# Substitutions in a nanobody against protein mbtH

Our target is protein mbtH from Betaproteobacteria: MSNLFDLPDGEFMVLRNQQGSHSLWPCAIAVPAGWSVAHGPAPRQDCTRYIETIWRDMRPEHIAA

We start from this nanobody, numbered sequentially along its chain: DVQLVESGGGLVQPGGSLRLSCAASGFTSSLDKMGWFRQAPGKEREFIGSIRLSDGETFYAVSEKGRFTISRDNSKNTLYLQMNSLRPEDTAVYYCAAASLTRSLTITFYWGQGTLVTVSS

Computed backbone of the complex, before any changes:
């Protein structure tokens, strides 16, 4: 059974919480409590690049709202 | 499930030195990076530098290069910030941070509660 996160043709977003955590998230799944949309909706590759930029930078403006 | 506790803050005179410690506990084997941030009164939180836990590679914000040194003990559970030639503008709450990145592209950040450093004559 395929994981929704492995399907490349769906629409995705990047979620962020108050601690600055970020997560790739399929748009088909409801946003969990405590999280808000930081980027997207967009193709998976765009959301992946956004997360990789955050990871590389490790800077306050990407972590704290 | 990772807890970070900073210590070593206090009052120091200009030109002095101070070493901060950050003890990490809990599920620490999942961590990929640790680092230091600070927040001066009325200012936004500022990145100081970080260390990659797999190989010890350090990265510093350009403005702090030369005065501050990040290191860790061999257990990788304690992070240090050595601060030299301190100035009044270094007065801030200093925060330890840790981060992991999962294969499902989740970045998780953990923060300590901070330790106050005051540089005053």
């Amino acid at each position: 059974m395929s994981n929704l996160f492995d399907l490349p043709d769906g629409e995705f977003m990047v979620l962020r919480n108050q601690q600055g955590s970020h997560s790739l998230w399929p748009c088909a799944i409801a946003v969990p409590a405590g999280w808000s949309v930081a980027h997207g909706p967009a193709p998976r590759q765009d959301c992946t690049r956004y997360i990789e930029t955050i990871w590389r930078d490790m800077r306050p403006e990407h972590i704290a709202a | 499930d990772v807890q970070l506790v900073e210590s070593g803050g206090g009052l120091v005179q200009p030109g002095g030195s101070l070493r901060l410690s950050c003890a990490a506990s809990g599920f620490t084997s999942s961590l990929d990076k640790m680092g230091w941030f600070r927040q001066a009164p009325g200012k936004e939180r500022e990145f100081i530098g970080s260390i990659r836990l797999s190989d010890g590679e350090t990265f510093y914000a350009v403005s702090e290069k030369g005065r501050f040194t990040i290191s860790r003990d061999n257990s990788k559970n304690t992070l240090y910030l050595q601060m030299n030639s301190l100035r009044p503008e270094d007065t801030a709450v200093y925060y330890c941070a840790a981060a992991s990145l999962t294969r499902s592209l989740t970045i998780t950040f953990y923060w300590g509660q901070g330790t106050l450093v005051t540089v005053s004559s």

Every structure and effect described here comes from computed models, not from measurement.

## A99I

The A99I variant, set against the starting design, our first reference, is predicted to be a weaker binder. Ala99 sits in the nanobody's CDR3 loop, where it rests against Trp55 on a target helix. With isoleucine there, the nanobody can no longer be placed reliably on the target. We might infer that the space beside the tryptophan suits a methyl group but not a larger, branched side chain. We keep alanine.

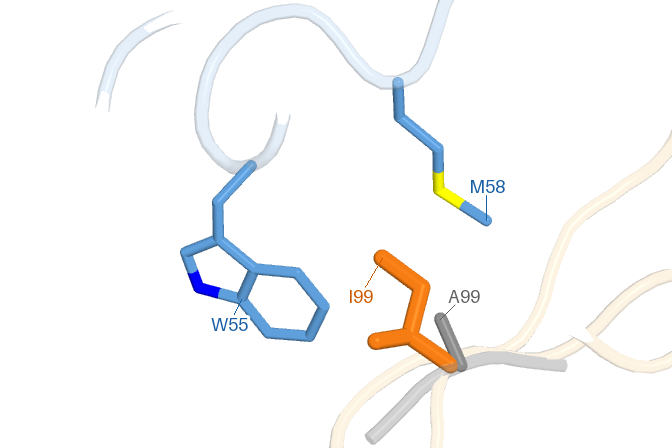
A99I laid onto the reference pose, with the old side chain gray, the new one orange, and target Trp55 and Met58 blue. The close-ups each come from a single predicted structure, whose polar contacts are dashed; only those that persist from model to model count as bonds in the text.

## I107L

All told, the I107L variant is expected to bind more weakly. Ile107 in CDR3 makes a backbone-to-backbone hydrogen bond with His22 on a target strand, and nestles among that histidine and the target's helical Ile51, Ile54 and Trp55. Leucine gives no dependable arrangement of the complex. The two side chains match in size and are both hydrophobic, so the position of the branch probably matters. Isoleucine stays.

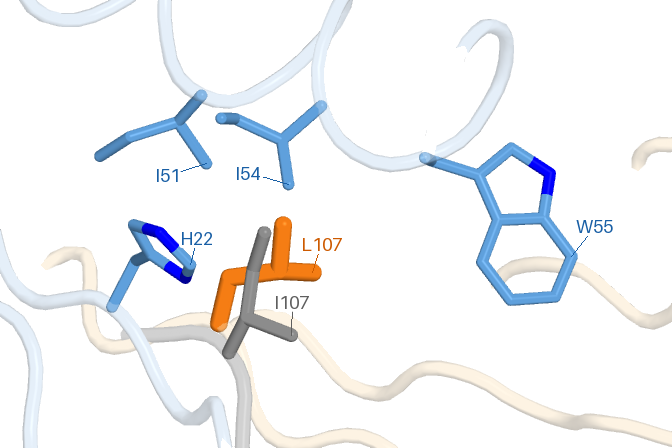
I107L among target His22, Ile51, Ile54 and Trp55.

## L105M

Taken on its own, L105M appears to favor binding in the prediction. Leu105 in CDR3 pairs its backbone with that of target Leu24 and lies against Leu24, Thr48 and Ile51. Methionine keeps all of this, and the nanobody's framework Trp111 gains contact with target Pro60. The local partners are unchanged, so the cause is uncertain, but a flexible, unbranched chain may settle more easily between strand and helix. This variant becomes the reference.

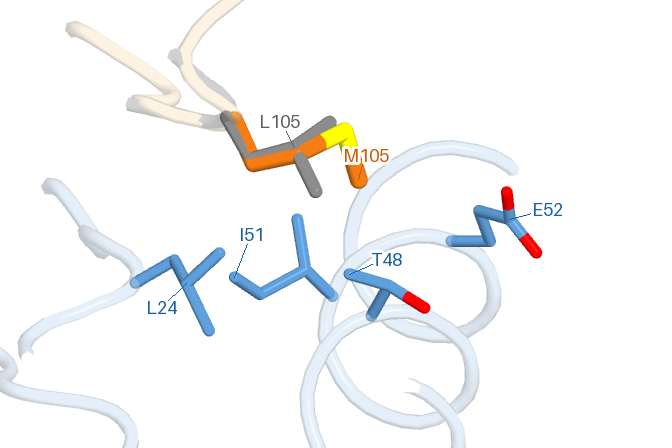
L105M beside target Leu24, Thr48, Ile51 and Glu52.

## S100W

With S100W, the nanobody is predicted to grip the target far worse. Ser100 in CDR3 only grazes target Trp55, and tryptophan does no more. The differences turn up elsewhere: nanobody Phe109 and Trp111 lose target Pro60, while nanobody Phe47 picks it up, and Phe37 and Phe109 reach target Ile63. Perhaps the bulky ring disturbs how the loop sits without adding useful packing of its own. We keep serine.

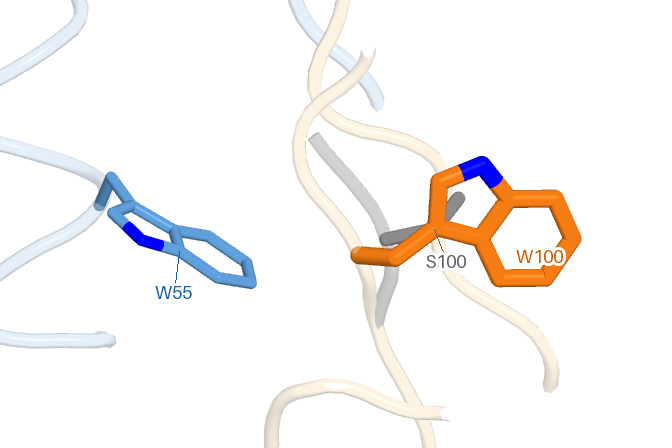
S100W near target Trp55.

## S100R

With S100R in place, the modelled nanobody engages the target about as well as the reference does. Arginine, like serine, merely brushes target Trp55, while framework Arg45 gains a contact with target Ile63. So this position can take a long side chain, possibly because a flexible, charged one can turn toward water. With no clear gain, the reference is unchanged.

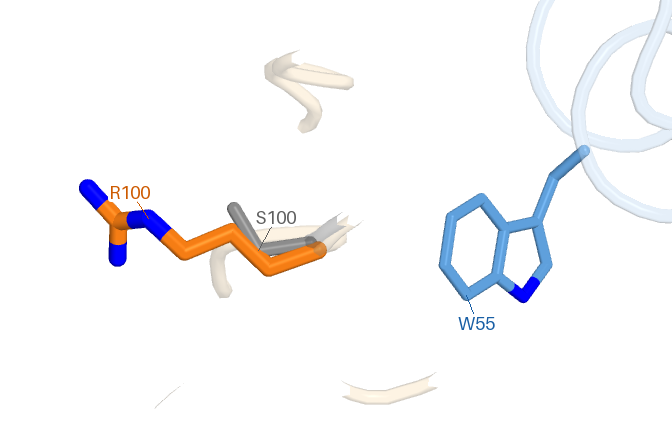
S100R with the target's Trp55.

## S100F

With S100F applied, predicted binding is reduced. Phenylalanine has the same glancing encounter with target Trp55 as serine, so the contacts do not explain the loss. But compare the substitutions here: arginine is tolerated, phenylalanine costs something, and tryptophan costs much more. That suggests trouble with rigid aromatic bulk rather than with length. Ser100 remains.

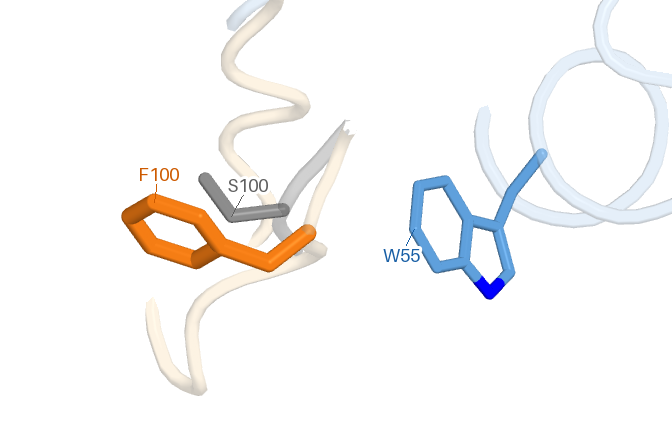
S100F alongside target Trp55.

## S104L

Set against the reference, the S104L variant is computed to be a weaker binder. Ser104 in CDR3 lies at the fringe of the interface, hardly reaching target Leu24, and leucine makes no fuller contact. We see no direct cause, though exposing a greasy side chain or altering the loop's preferred shape could be unfavorable. We leave this substitution behind.

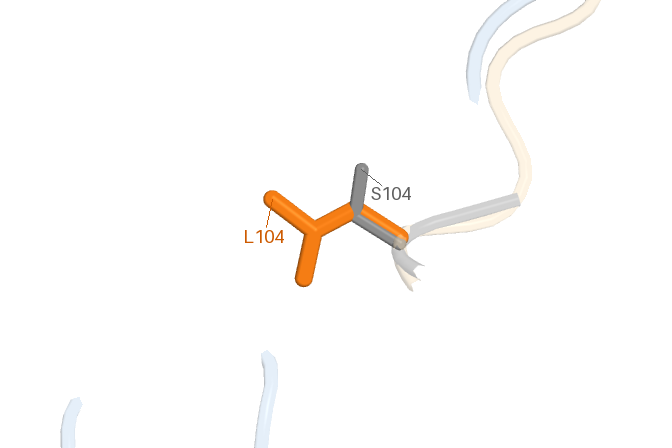
S104L, with no target residue close enough to be drawn.

## I107Y

Overall, the I107Y variant binds more weakly in the prediction. Tyrosine preserves the backbone hydrogen bond to target His22, but the nanobody adopts a different pose. Where isoleucine fits against target His22, Ile51, Ile54 and Trp55, tyrosine packs only against Ile51. A long ring with a polar tip seems a poor match for this largely hydrophobic recess, and we retain isoleucine.

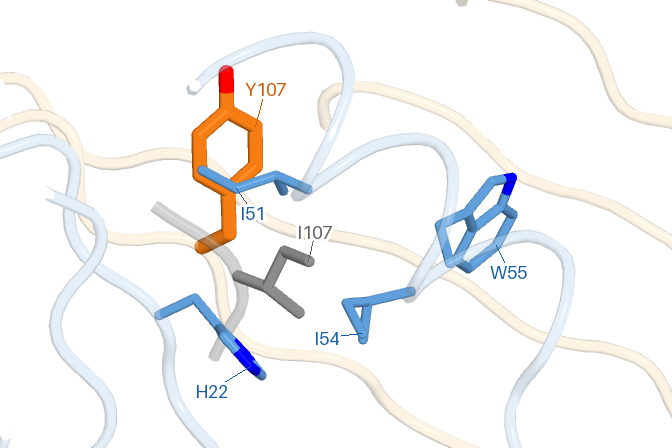
I107Y with target His22, Ile51, Ile54 and Trp55.

## D32M

By itself, D32M appears to disfavor modelled binding strongly. Asp32, in CDR1, leans against target Trp55. Methionine might seem a natural neighbor for an aromatic ring, yet the variant yields no trustworthy pose, leaving us no new contacts to inspect. Aspartate's short reach or its charge may be important at this spot, and it stays.

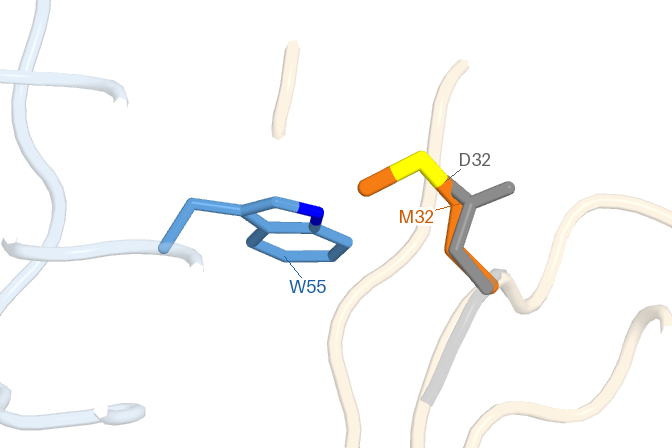
D32M laid onto the reference pose beside target Trp55.

## M105R

With M105R, we expect a far poorer grip on the target. Met105 provides the backbone bond to target Leu24 and fills the space by Leu24, Thr48 and Ile51. With arginine, no convincing complex emerges. The target does have acidic residues nearby, but the likely cost of pushing a charge into this mostly nonpolar patch seems to outweigh any attraction. We keep methionine.

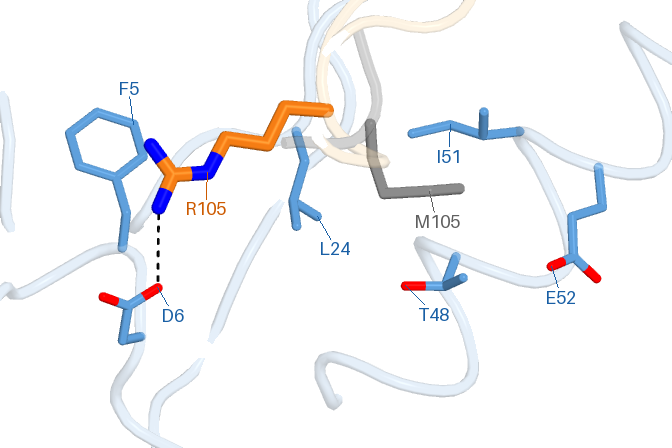
M105R among target Phe5, Asp6, Leu24, Thr48, Ile51 and Glu52.

## I107L alongside Met105

With I107L in place, now on the Met105 background, the target is predicted to be engaged worse than by the reference. This time we have a pose to examine. Leucine keeps the backbone bond to target His22 and all of isoleucine's packing partners. Elsewhere, nanobody Ala99 loses target Trp55 and nanobody Thr106 stops packing against target Ser23, while nanobody Ser50 and Phe109 gain target Met58 and Ile54, respectively. Moving the branch apparently unsettles the neighbors, so Ile107 stays.

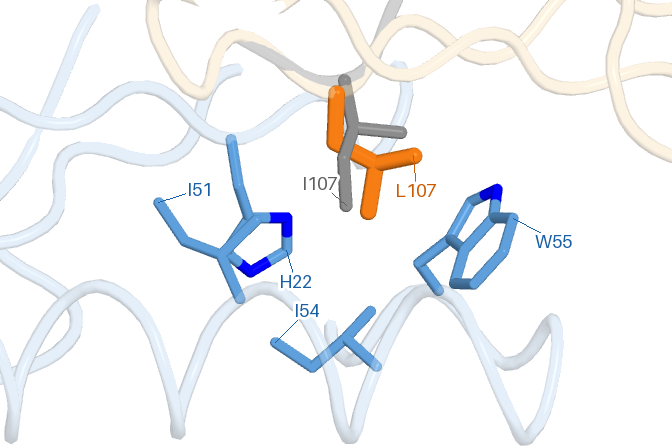
I107L surrounded by target His22, Ile51, Ile54 and Trp55.

## K33H

Once K33H is applied, computed binding is greatly reduced. Lys33 in CDR1 donates a hydrogen bond to the backbone of target Trp55 and lies along Trp55 and Met58. The histidine variant cannot be positioned with any confidence. Lysine offers a flexible hydrocarbon stem with a donor at its tip, and a shorter, rigid ring probably cannot do both jobs. Lysine is retained.

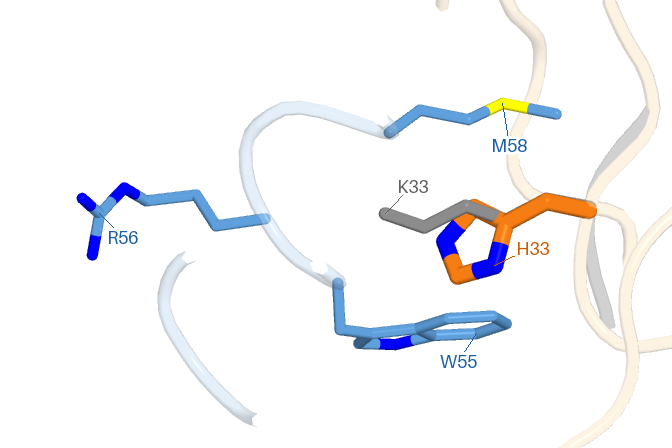
K33H laid onto the reference pose near target Trp55, Arg56 and Met58.

## A97M

The A97M variant, set against the reference, is predicted to be a far stronger binder. Ala97, at the base of CDR3, scarcely reaches Met58 in a target loop. Methionine spans the distance and packs against it. The likely explanation is that a longer, pliable, nonpolar side chain fills space that alanine leaves empty. Our reference now carries both L105M and A97M.

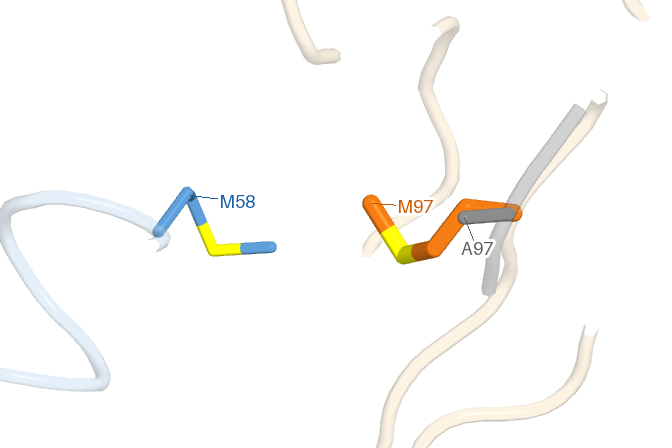
A97M next to target Met58.

## M105N

All told, the M105N variant is expected to bind far more weakly. In the current reference, Met105 touches target Leu24, Thr48, Ile51 and also Glu52. Asparagine holds the backbone bond to Leu24 but loses Ile51 and Glu52, and nanobody Phe109 and Trp111 both let go of target Pro60. Together with the arginine result, this suggests that the position needs both reach and nonpolar character. Met105 stays.

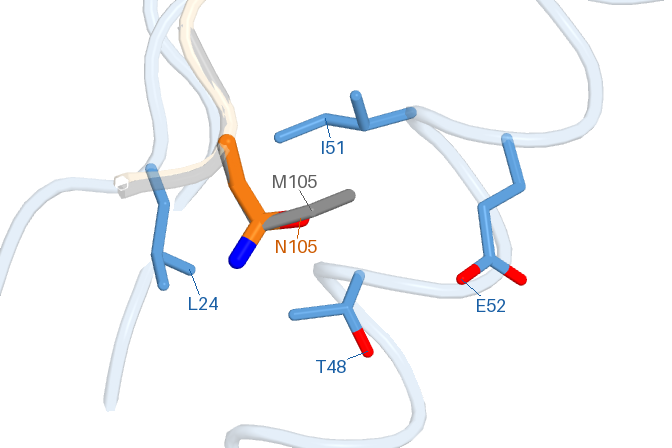
M105N with target Leu24, Thr48, Ile51 and Glu52.

## M97V

Taken alone, M97V appears to weigh heavily against predicted binding. Where Met97 presses against target Met58, valine falls short and only skims it, much as alanine does. Being hydrophobic is apparently not enough here: the side chain must also be long enough to meet its partner. We hold on to Met97.

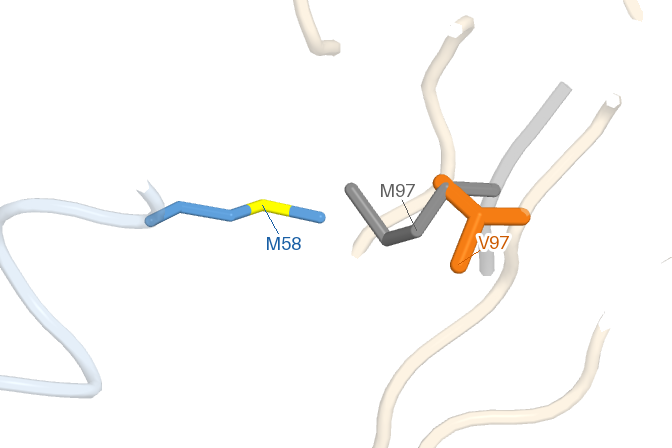
M97V opposite target Met58.

## L101W

With L101W, the modelled grip on the target is far worse. Leu101 in CDR3 is another of the residues gathered around target Trp55. Two tryptophans can stack in principle, but this variant has no reliable placement. The larger ring may crowd a site that leucine already fills, and leucine remains in the reference.

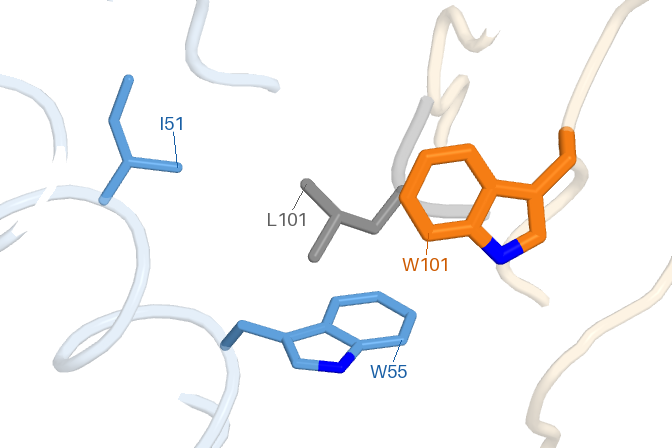
L101W laid onto the reference pose by target Ile51 and Trp55.

## D32Y

With D32Y in place, predicted engagement is far poorer than with the reference. Asp32 contacts target Trp55, whereas tyrosine leaves the whole arrangement uncertain. Both methionine and tyrosine add bulk and remove a negative charge, so we cannot tell which change does the damage. We stay with aspartate.

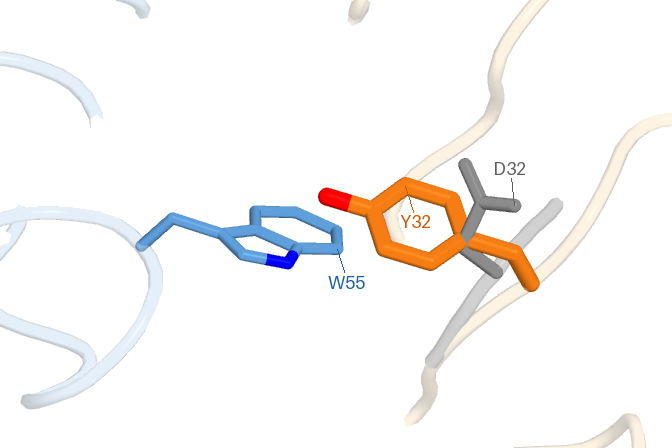
D32Y laid onto the reference pose next to target Trp55.

## T106D

With T106D applied, binding is expected to be reduced. Thr106 in CDR3 touches target Ser23 and hydrogen-bonds to it, and aspartate does both as well. The loss is next door, where nanobody Met105 gives up its backbone bond to target Leu24. Threonine favors an extended backbone more than aspartate does, so it may help keep this stretch aligned with the target strand. We keep it.

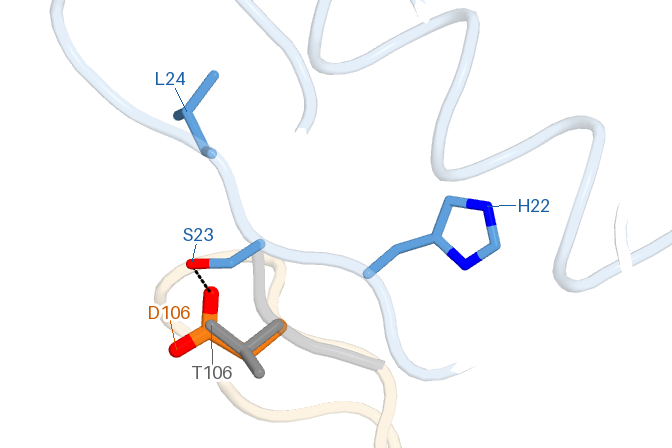
T106D along target His22, Ser23 and Leu24.

## T108P

Compared with the reference, the T108P variant is predicted to be a far weaker binder. Thr108 in CDR3 has only marginal contact with target Ser21, as does proline, but the pose shifts. Nanobody Phe47 loses target Met58, nanobody Phe109 and Trp111 lose target Pro60, and Phe109 gains target Ile63. Proline restricts the backbone and removes its amide hydrogen, which plausibly distorts the loop. Threonine stays.

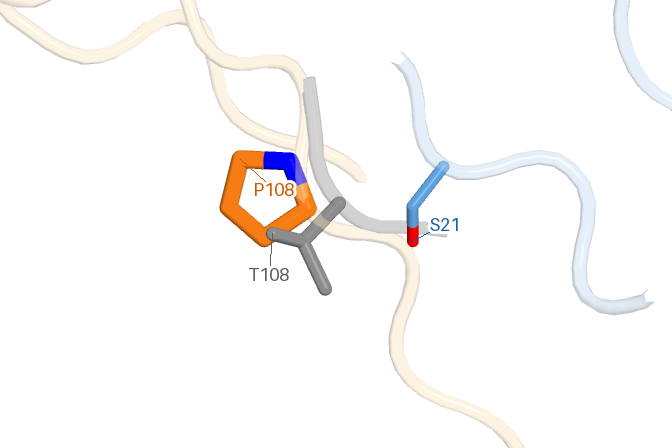
T108P near target Ser21.

## L105M and A97M together

The best design overall carries L105M and A97M: DVQLVESGGGLVQPGGSLRLSCAASGFTSSLDKMGWFRQAPGKEREFIGSIRLSDGETFYAVSEKGRFTISRDNSKNTLYLQMNSLRPEDTAVYYCMAASLTRSMTITFYWGQGTLVTVSS

It is predicted to bind far better than the starting nanobody, with moderate confidence in the modelled interface.

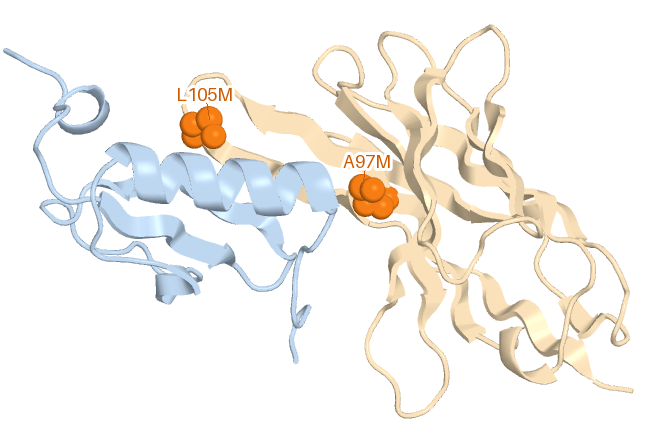
The whole final complex, with the target pale blue, the nanobody pale orange, and the side chains from A97M and L105M as orange spheres.

## What this target wants from a binder

The predictions favor a CDR3 that runs along the target's strand. Nanobody Met105 and Ile107 pair their backbones with target Leu24 and His22, while nanobody Thr106 and the backbone of Phe109 hydrogen-bond to target Ser23 and Ser21. Within that stretch, they favor a long, flexible, nonpolar side chain at 105, threonine at 106 and the particular shape of isoleucine at 107.

Around target Trp55, the models prefer what the nanobody starts with: a short, acidic Asp32, a hydrogen-bonding Lys33, a small Ala99 and an aliphatic Leu101. The largest predicted gain comes from reaching target Met58 with methionine at 97. Nearby, the nanobody's aromatic Phe37, Phe47, Phe109 and Trp111 cover the target loop bearing Met58, Pro60 and Ile63, although no variant tests them directly.

Finally, the predictions argue against extra bulk at nanobody positions 32, 99 and 101, histidine at 33, aromatic rings at 100 or 107, a short side chain at 97, and a charged or polar one at 105. They also disfavor leucine at 104, aspartate at 106 and proline at 108, where predicted binding falls even though the substituted residue's own contacts stay the same.